# Side-chain replacements in a minibinder against a DUF7768 domain-containing protein

The target was a DUF7768 domain-containing protein.

Target sequence: MKLVYTAISKKLFYFKMHISKFVLEKDCIPLNPYMLWEYFMLDTIERDKIREANNTLVEKADELWVFGEVSDGVLAEIKLAKERQKPIKYFAVVDSKEIKEISKDEIEFEKELENTSKDEL

Starting binder sequence: GKEERRRLFLRMVEEAVEILRELDVDEEELEKAIRFLRFVAEDMGEADDPSGIASYYYVKETIEAALLYPAAEDAKRQ

Here is the predicted structure of the unmutated complex.
Amino acid sequence: MKLVYTAISKKLFYFKMHISKFVLEKDCIPLNPYMLWEYFMLDTIERDKIREANNTLVEKADELWVFGEVSDGVLAEIKLAKERQKPIKYFAVVDSKEIKEISKDEIEFEKELENTSKDEL
Amino acid sequence: GKEERRRLFLRMVEEAVEILRELDVDEEELEKAIRFLRFVAEDMGEADDPSGIASYYYVKETIEAALLYPAAEDAKRQ
């Protein structure tokens, strides 16, 4: 089974189990940082340490799958995956429950990235 | 039965919704989370889960994750 890093903004923290289920149903192993670290580690460990650990997971994964809107953290993970020539897939959350694969051109950015070009994806 | 379980899960979600609506968070994002919580309660209320234990845990864990989202945001601002 392929190892898939799930790149997810914190806005979808409540959706983390549903994302992991979706990945496993696609016969892939979900490396989901929100399932691995959960709330306690994200709250009590230095942000830079968590980012370093997540970057290591991205480098070890076979693919990177992006869920929902792209935050600055997710964009950094996308850039790392591109640098490592890893396959990237993009997914939207539809009607607050359904996960649908979309093209790179359909991806949305969170507000802090409103000036970011889709060419960076 | 399933109807009684569905009522329990919906009650759990609606109590969580009362807490969520008191939080100072983005209203659009809050409504997305609430819609998902209600979907999960309905889905688990209809699940073929004779003991109901796995269904209950999924509902409970999803509620807790939704309640923790605003706290995670606040903690990172420190």
């Amino acid at each position: 089974m392929k190892l898939v890093y799930t790149a997810i903004s914190k806005k979808l923290f409540y959706f983390k189990m549903h994302i992991s289920k979706f990945v496993l149903e696609k016969d892939c192993i979900p490396l989901n940082p929100y399932m691995l670290w959960e709330y306690f580690m994200l709250d009590t460990i230095e942000r830079d340490k968590i980012r370093e650990a997540n970057n290591t997971l991205v480098e070890k994964a076979d693919e990177l799958w992006v869920f929902g809107e792209v935050s600055d953290g997710v964009l950094a993970e996308i850039k790392l995956a591109k640098e490592r020539q890893k396959p990237i897939k993009y997914f939207a959350v539809v009607d607050s429950k359904e996960i649908k694969e979309i093209s790179k051109d359909e991806i949305e950015f969170e507000k802090e990235l409103e000036n970011t070009s889709k060419d960076e994806l | 039965g399933k109807e009684e379980r569905r009522r329990l899960f919906l009650r759990m979600v609606e109590e969580a919704v009362e807490i969520l609506r008191e939080l100072d968070v983005d209203e659009e994002e809050l409504e997305k989370a609430i819609r998902f919580l209600r979907f999960v309660a309905e889905d688990m209320g209809e699940a073929d889960d004779p003991s109901g234990i796995a269904s209950y845990y999924y509902v409970k864990e999803t509620i807790e994750a939704a309640l923790l989202y605003p706290a995670a945001e606040d903690a990172k601002r420190q």

All structures and all gains or losses in binding were computed, and none was checked by experiment.

## Trial 1: Tyr69→Glu

Tyr69, on the binder's third helix, lay against target Lys10 and Lys11. Its replacement by glutamate was strongly disfavored by the calculation, so the starting design remained the current lead. The variant could not be placed reliably on the target. Those lysines may have been more useful as a packing surface for a ring than as partners for an acid.

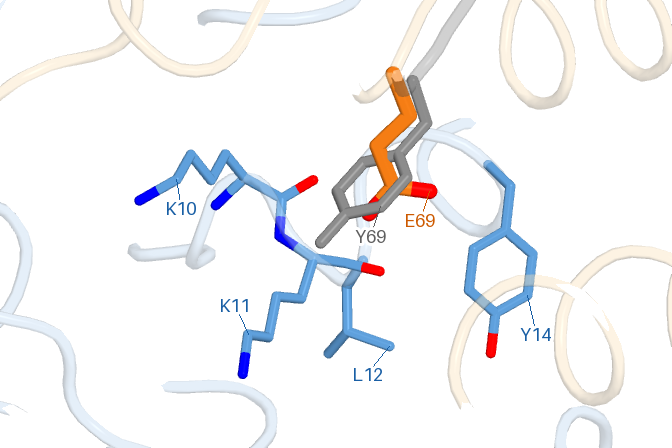
Tyr69→Glu with target Lys10, Lys11, Leu12 and Tyr14, the old side chain in gray, the new one in orange and the target residues in blue. The close-ups each come from a single predicted structure, whose polar contacts are dashed; the discussion ignores those that don't recur across predictions.

## Trial 2: Glu61→Lys/Ala65→Asp

Also on helix 3, Glu61 touched target Met17, and Ala65 sat against target Phe13 and Tyr14. The double replacement was a better predicted binder and became the current lead. In a shifted pose, both positions kept their packing, while Lys61 formed a salt bridge with target Glu38 and Asp65 with target Lys16. This complementary pairing probably outweighed the like charge near each new residue and the loss of binder Glu29's bridge to target Lys11, though neither replacement was tested alone.

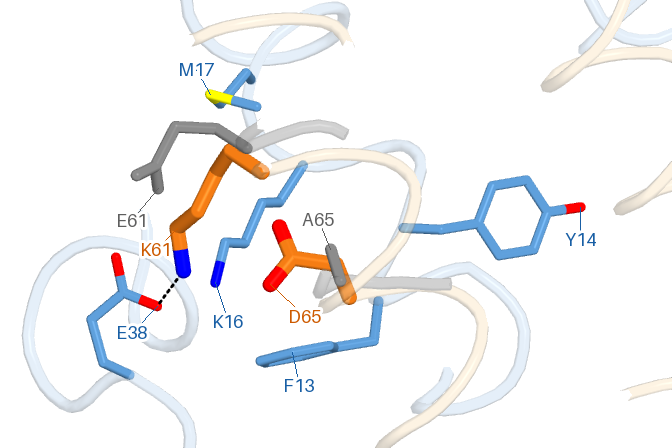
Glu61→Lys/Ala65→Asp with target Phe13, Tyr14, Lys16, Met17 and Glu38.

## Trial 3: Ala66→Trp

Binder Ala66 had come to rest on target Tyr14. With tryptophan there, the design was expected to be a much weaker binder and was dropped. The indole still met Tyr14, but the binder moved, suggesting that so large a ring could not fit without disturbing the surrounding interface.

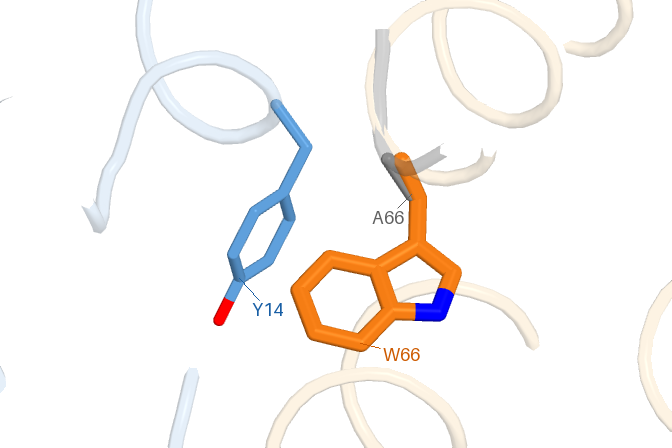
Ala66→Trp beside target Tyr14.

## Trial 4: Arg35→Trp

On the binder's second helix, Arg35 leaned on target Ser96 and hydrogen-bonded to it. Tryptophan made a far poorer predicted binder than the current lead. It kept contact with Ser96 and bonded to the backbone of target Asp95, in an altered pose. These contacts did not explain the loss, although a rigid ring may suit this polar loop less well than a flexible, positive side chain.

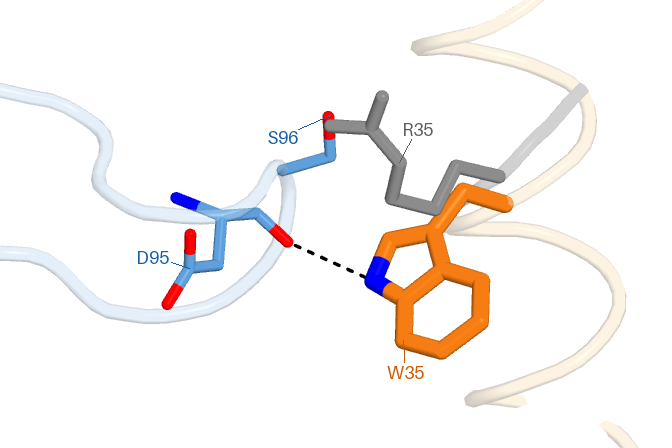
Arg35→Trp with target Asp95 and Ser96.

## Trial 5: Glu29→Lys/Tyr69→Phe/Glu73→His

Binder Glu29 touched target Lys11, binder Glu73 formed a salt bridge with target Lys10, and binder Tyr69 lay among target Lys10, Phe13 and Leu42. The calculation strongly disfavored replacing all three, and the current lead stood. No dependable model of the complex emerged. Removing acids and adding a lysine beside a positive loop plausibly hurt, but that could not be separated from losing the tyrosine hydroxyl.

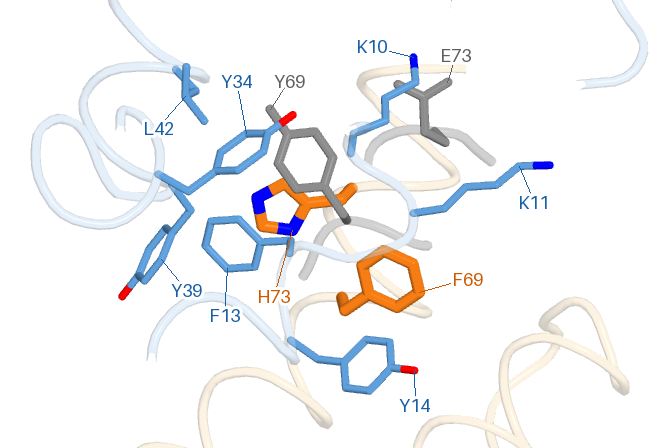
Tyr69→Phe/Glu73→His with target residues including Lys10, Lys11, Phe13 and Leu42.

## Trial 6: Ala33→Ile

Ala33 on helix 2 was in contact with target Tyr14. Isoleucine was favored by the calculation and was carried forward. It also rested on Tyr14, perhaps covering more of the ring. The pose shifted too: binder Glu29 and Asp43 made salt bridges with target Lys11 and Lys21, respectively, and binder Phe39 reached target His18, while binder Ala66 left Tyr14. The gain may therefore have come partly from reseating the binder.

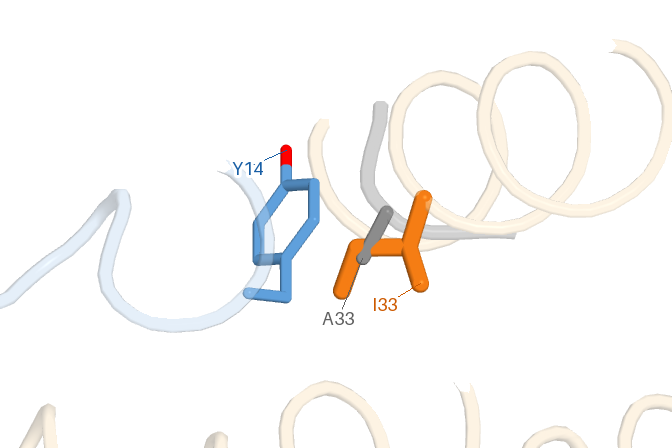
Ala33→Ile beside target Tyr14.

## Trial 7: Glu29→Asp/Tyr58→Trp

Binder Glu29 was paired with target Lys11, and Tyr58 on helix 3 lay against target Met17. Changing both gave a poorer predicted binder, which was not kept. Asp29 preserved the salt bridge, and Trp58 reached target Lys21 as well as Met17, so the contacts offered no clear reason for the decline.

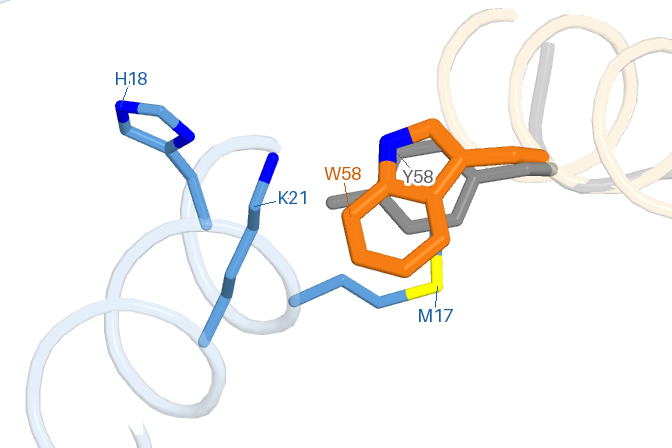
Tyr58→Trp with target Met17, His18 and Lys21.

## Trial 8: Phe39→Asp/Lys61→Tyr/Ala72→Ser

Binder Phe39 packed against target His18 and Lys97, and binder Lys61 touched target Met17 while pairing with Glu38. Binder Ala72 only grazed target Lys10, Phe13 and Leu42. The variant was expected to be a much weaker binder than the current lead.

Asp39 stayed against Lys97 and hydrogen-bonded to target Ser96, but left His18. Tyr61 scarcely reached Met17, and Ser72 had no lasting partner. Losing aromatic packing and a salt bridge together was a likely cause.

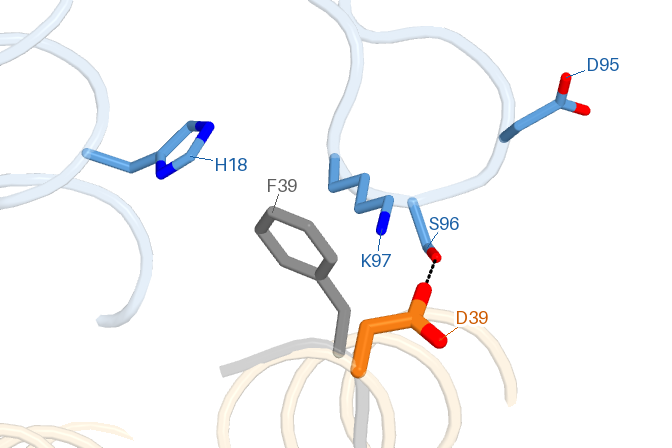
Phe39→Asp with target His18, Asp95, Ser96 and Lys97.

## Trial 9: Arg35→Glu

In the current lead, Arg35 rested against target Ser96. The charge reversal was disfavored by the calculation, and arginine stayed. Glu35 touched Ser96 and hydrogen-bonded to it, but binder Lys32 and Phe36 lost their hold on that serine. An acid near target Asp95 may have unsettled the way helix 2 met this loop.

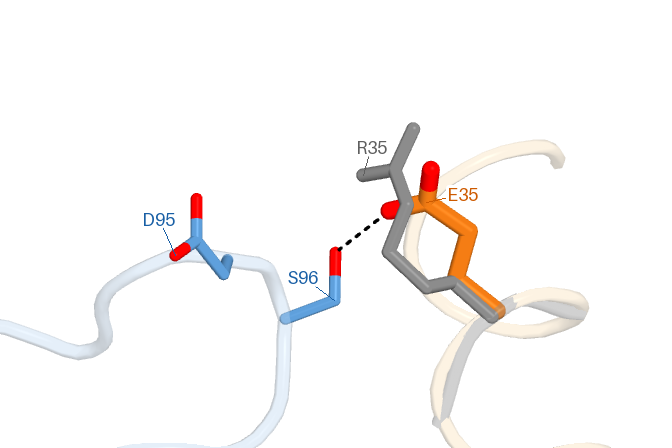
Arg35→Glu with target Asp95 and Ser96.

## Trial 10: Asp65→Phe/Ala72→Gln/Lys76→Tyr

Binder Asp65 sat on target Phe13 and Tyr14 and paired with Lys16. Farther along helix 3, Ala72 made only glancing contact, and Lys76 bridged to target Glu110 and Glu112. The combination was a poorer predicted binder and was set aside.

Phe65 spread over target Phe13, Tyr14, Lys16 and Met17, Gln72 bonded to the backbone of target Lys10, and Tyr76 met target Lys10 and Arg47. The added packing apparently did not repay the salt bridges lost, which included the one from binder Lys61 to target Glu38.

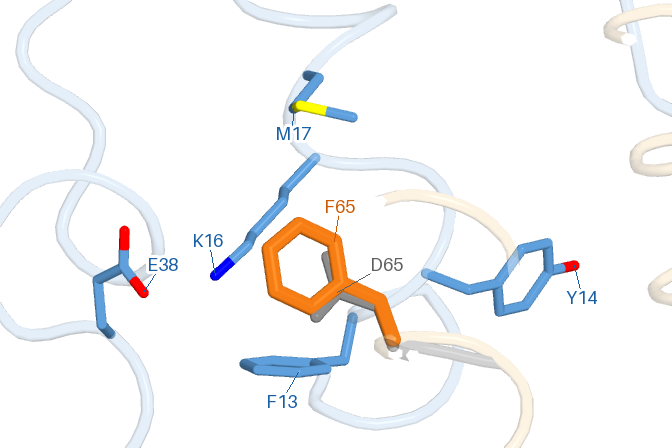
Asp65→Phe with target Phe13, Tyr14, Lys16, Met17 and Glu38.

## Trial 11: Glu27→Gln/Ile33→Ala/Pro70→Phe

Neither Glu27 nor Pro70 of the binder had a consistent target contact, whereas Ile33 lay on target Tyr14. This design was expected to be a stronger binder and took over as the current lead.

Gln27 remained without a partner, but Phe70 reached Tyr14, the restored Ala33 still touched it, and binder Ala66 returned to it. Binder Tyr58 also gained a hydrogen bond to the backbone of target His18. Better enclosure of Tyr14 was a plausible reason, and removing a proline may have steadied helix 3, but the trial did not apportion the gain.

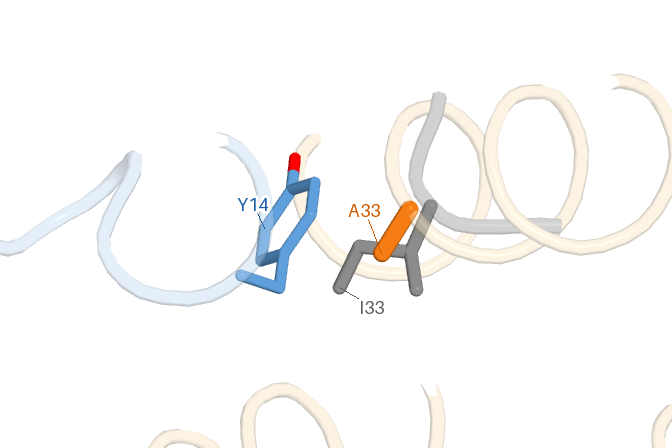
Ile33→Ala beside target Tyr14.

## Trial 12: Thr62→Tyr

Thr62 on helix 3 just brushed target Tyr14 and Met17. The calculation disfavored tyrosine, leaving the current lead unchanged. Tyr62 packed against Met17, but binder Tyr58 lost its bond to the target His18 backbone, and binder Leu68 came away from target Leu42. The larger ring seemed to gain its contact at the expense of others along the helix.

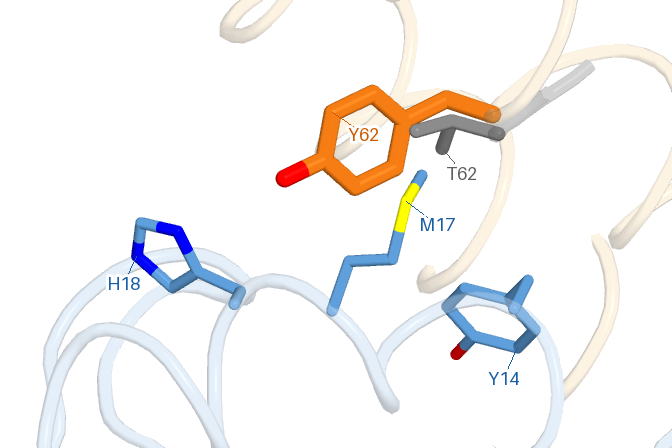
Thr62→Tyr with target Tyr14, Met17 and His18.

## Trial 13: Arg35→Asn/Asp65→Glu/Lys76→Asn

Binder Arg35 hydrogen-bonded to target Ser96, binder Asp65 bridged to target Lys16 beside Phe13 and Tyr14, and binder Lys76 now lay near the like charge of target Lys10. A far poorer predicted binder resulted from replacing them, and it was discarded. Asn35 hardly reached Ser96, Glu65 kept the salt bridge and packing, and Asn76 made no stable contact. The lost hydrogen bond or a longer acid in a snug site could have contributed.

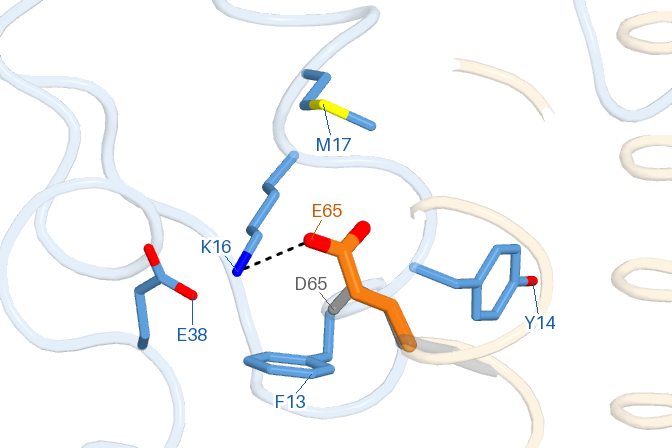
Asp65→Glu with target Phe13, Tyr14, Lys16, Met17 and Glu38.

## Trial 14: Asp43→Lys/Tyr58→Phe

Asp43 on helix 2 lightly touched target Lys21, while binder Tyr58 lay on target Met17 and hydrogen-bonded to the side chain and backbone of His18. The pair of replacements was expected to give a weaker binder and was not adopted. Phe58 kept the Met17 contact but had no hydroxyl for His18, and Lys43 placed a positive charge next to Lys21. Either change could have been responsible.

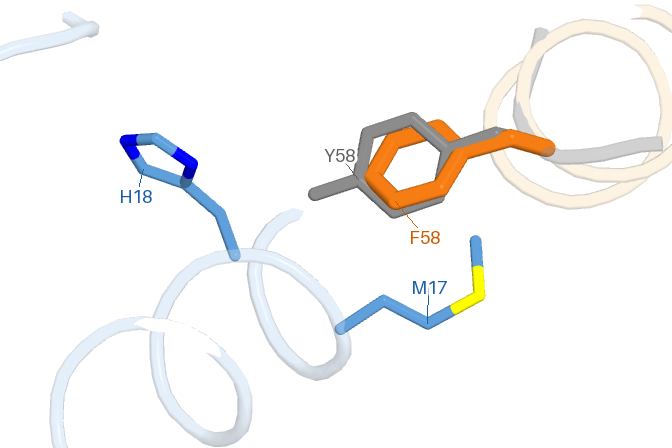
Tyr58→Phe with target Met17 and His18.

## Trial 15: Lys32→Leu/Lys61→Met/Tyr69→Ser

The backbone of binder Lys32 bonded to target Ser96. On helix 3, Lys61 engaged target Met17 and Glu38, and Tyr69 covered target Lys10, Lys11 and Phe13. This set was strongly disfavored by the calculation and went no further. Leu32 retained the backbone bond, Met61 touched Met17 without the salt bridge, and Ser69 only skimmed Phe13. The losses at positions 61 and 69 were the likeliest explanation.

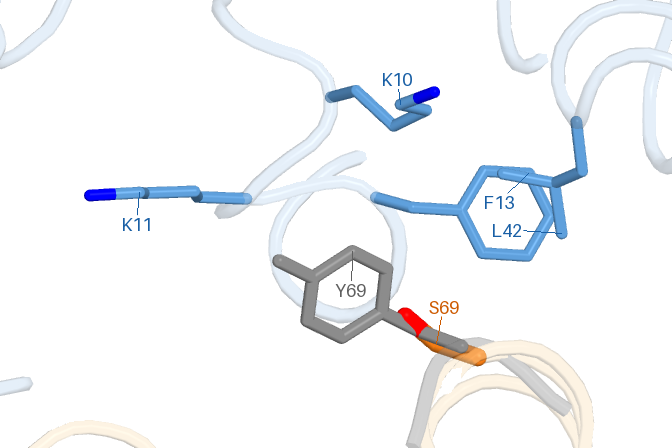
Tyr69→Ser with target Lys10, Lys11, Phe13 and Leu42.

## Trial 16: Lys61→Tyr

Binder Lys61, lying on target Met17 near Lys16 and paired with Glu38, was here replaced alone. The result was a poorer predicted binder, so lysine was retained. Tyr61 made no salt bridge and only marginal contact with Met17. A long, positive side chain appeared to be worth having here despite the nearby target lysine.

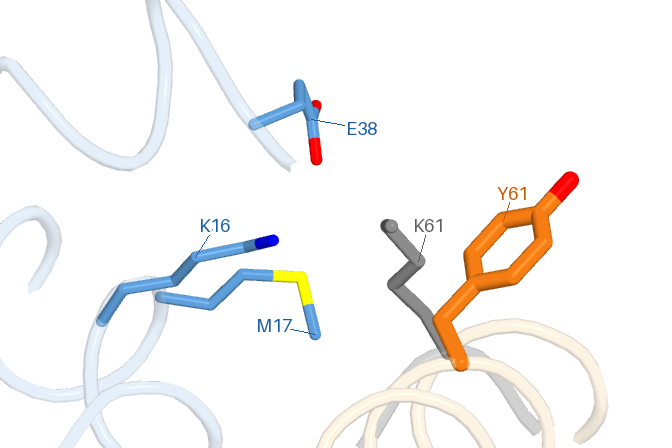
Lys61→Tyr with target Lys16, Met17 and Glu38.

## Trial 17: Lys32→Ser/Lys61→Tyr/Lys76→Glu

Of these binder lysines, Lys32 bonded through its backbone to target Ser96, Lys61 met target Met17 and Glu38, and Lys76 sat near target Lys10. Compared with the current lead, the variant was expected to be a much weaker binder.

Ser32 added a side-chain hydrogen bond to Ser96, Tyr61 again gave up the Glu38 bridge, and Glu76 found no steady partner. Binder Glu29 also lost target Lys11. The drop exceeded that for Lys61→Tyr alone, suggesting a further cost from one or both of the other replacements.

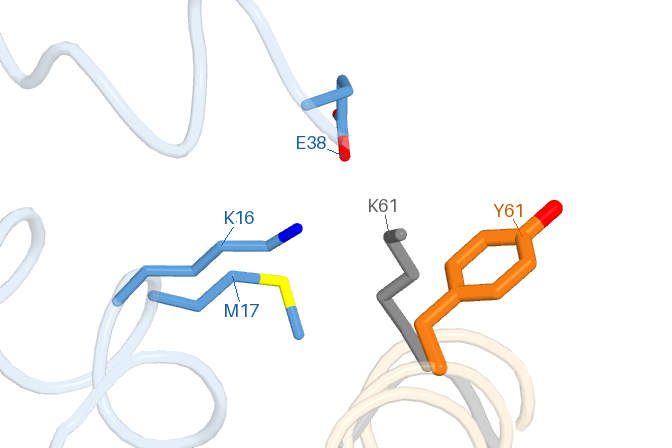
The Lys61→Tyr replacement with target Lys16, Met17 and Glu38.

## Trial 18: Phe36→Met/Tyr57→His

Phe36 on helix 2 nestled among target Tyr14, Phe15, His18 and Ser96, whereas binder Tyr57 only grazed target Met17. The calculation strongly disfavored the double replacement, and the current lead was kept.

Met36 reached target Leu12 and Val93 but left His18, and His57 had no persistent contact. Binder Tyr69 and Phe70 also lost target Phe13 and Tyr14, respectively. The ring at position 36 may have helped organize this aromatic cluster, although its role was not isolated.

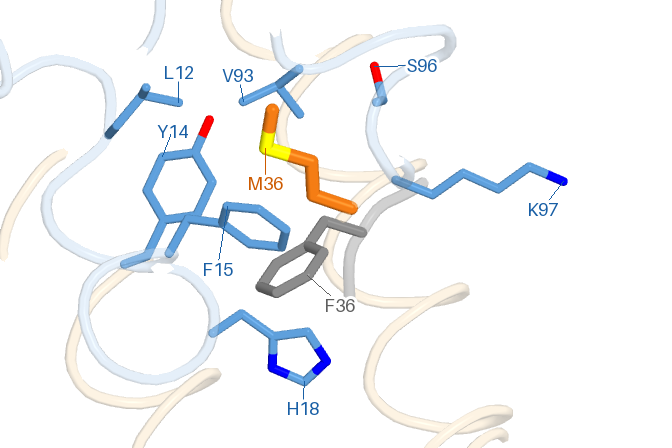
Phe36→Met with target residues including Leu12, Tyr14, Phe15, His18, Val93 and Ser96.

## Trial 19: Phe70→Ile

Binder Phe70 rested against target Tyr14. Isoleucine made a poorer predicted binder and was not carried forward. Ile70 held no steady contact with the target, and binder Glu29 lost target Lys11, although binder Lys32 and Asp43 picked up new interactions. The shorter, branched side chain probably lacked the reach to cover Tyr14.

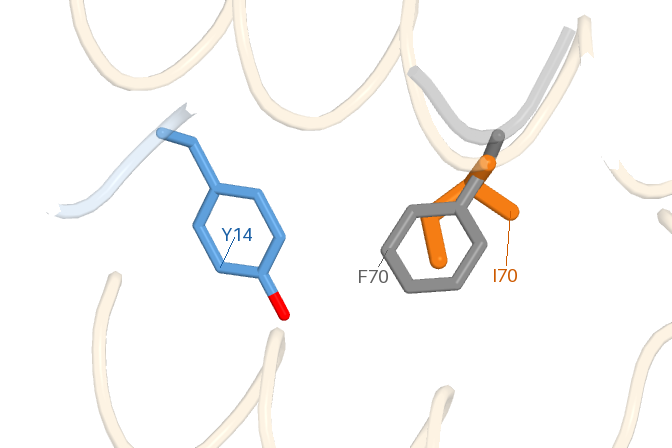
Phe70→Ile beside target Tyr14.

## The final design: Glu27→Gln/Glu61→Lys/Ala65→Asp/Pro70→Phe

The best design came from trial 11. It was expected to be a much stronger binder than the starting sequence, and its interface was modelled with confidence.

Final binder sequence: GKEERRRLFLRMVEEAVEILRELDVDQEELEKAIRFLRFVAEDMGEADDPSGIASYYYVKKTIEDALLYFAAEDAKRQ

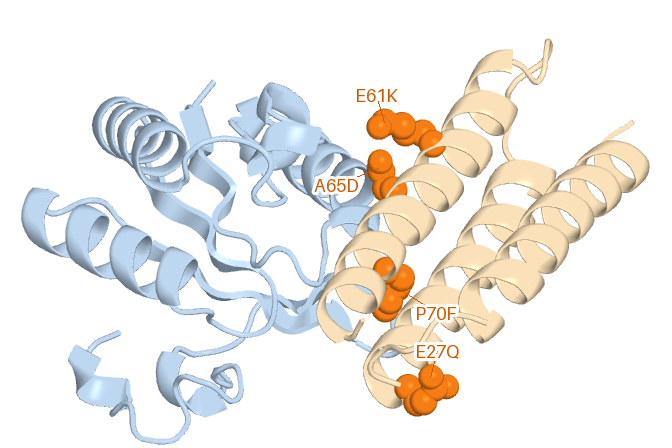
The whole final complex, with the target in pale blue, the binder in pale orange and the side chains that differ from the start as orange spheres.

## What this target wants from a binder

The predictions favored hydrophobic packing from helices 2 and 3 around target Phe13, Tyr14, Phe15 and His18. Binder Phe36, Phe39, Tyr69 and Phe70 supplied the rings, with Leu68 extending the patch to target Tyr39 and Leu42. Small residues were preferred to large rings at binder positions 62 and 66. Position 33 accepted either alanine or isoleucine: isoleucine was favored with Pro70 present, while the best design had alanine with Phe70.

Around this core, the calculations favored matched polar partners: binder Lys61 and Asp65 opposite target Glu38 and Lys16, binder Glu29 beside target Lys11, the hydroxyl of binder Tyr58 toward target His18, and binder Arg35 at target Ser96.

The predictions argued against stripping rings from the core, giving up the charge pair at positions 61 and 65, and adding positive charge at 29 or 43 beside target lysines, though much of that evidence came from combined replacements. Extra contact alone was a poor guide, since several larger side chains touched more of the target in designs that were poorer predicted binders.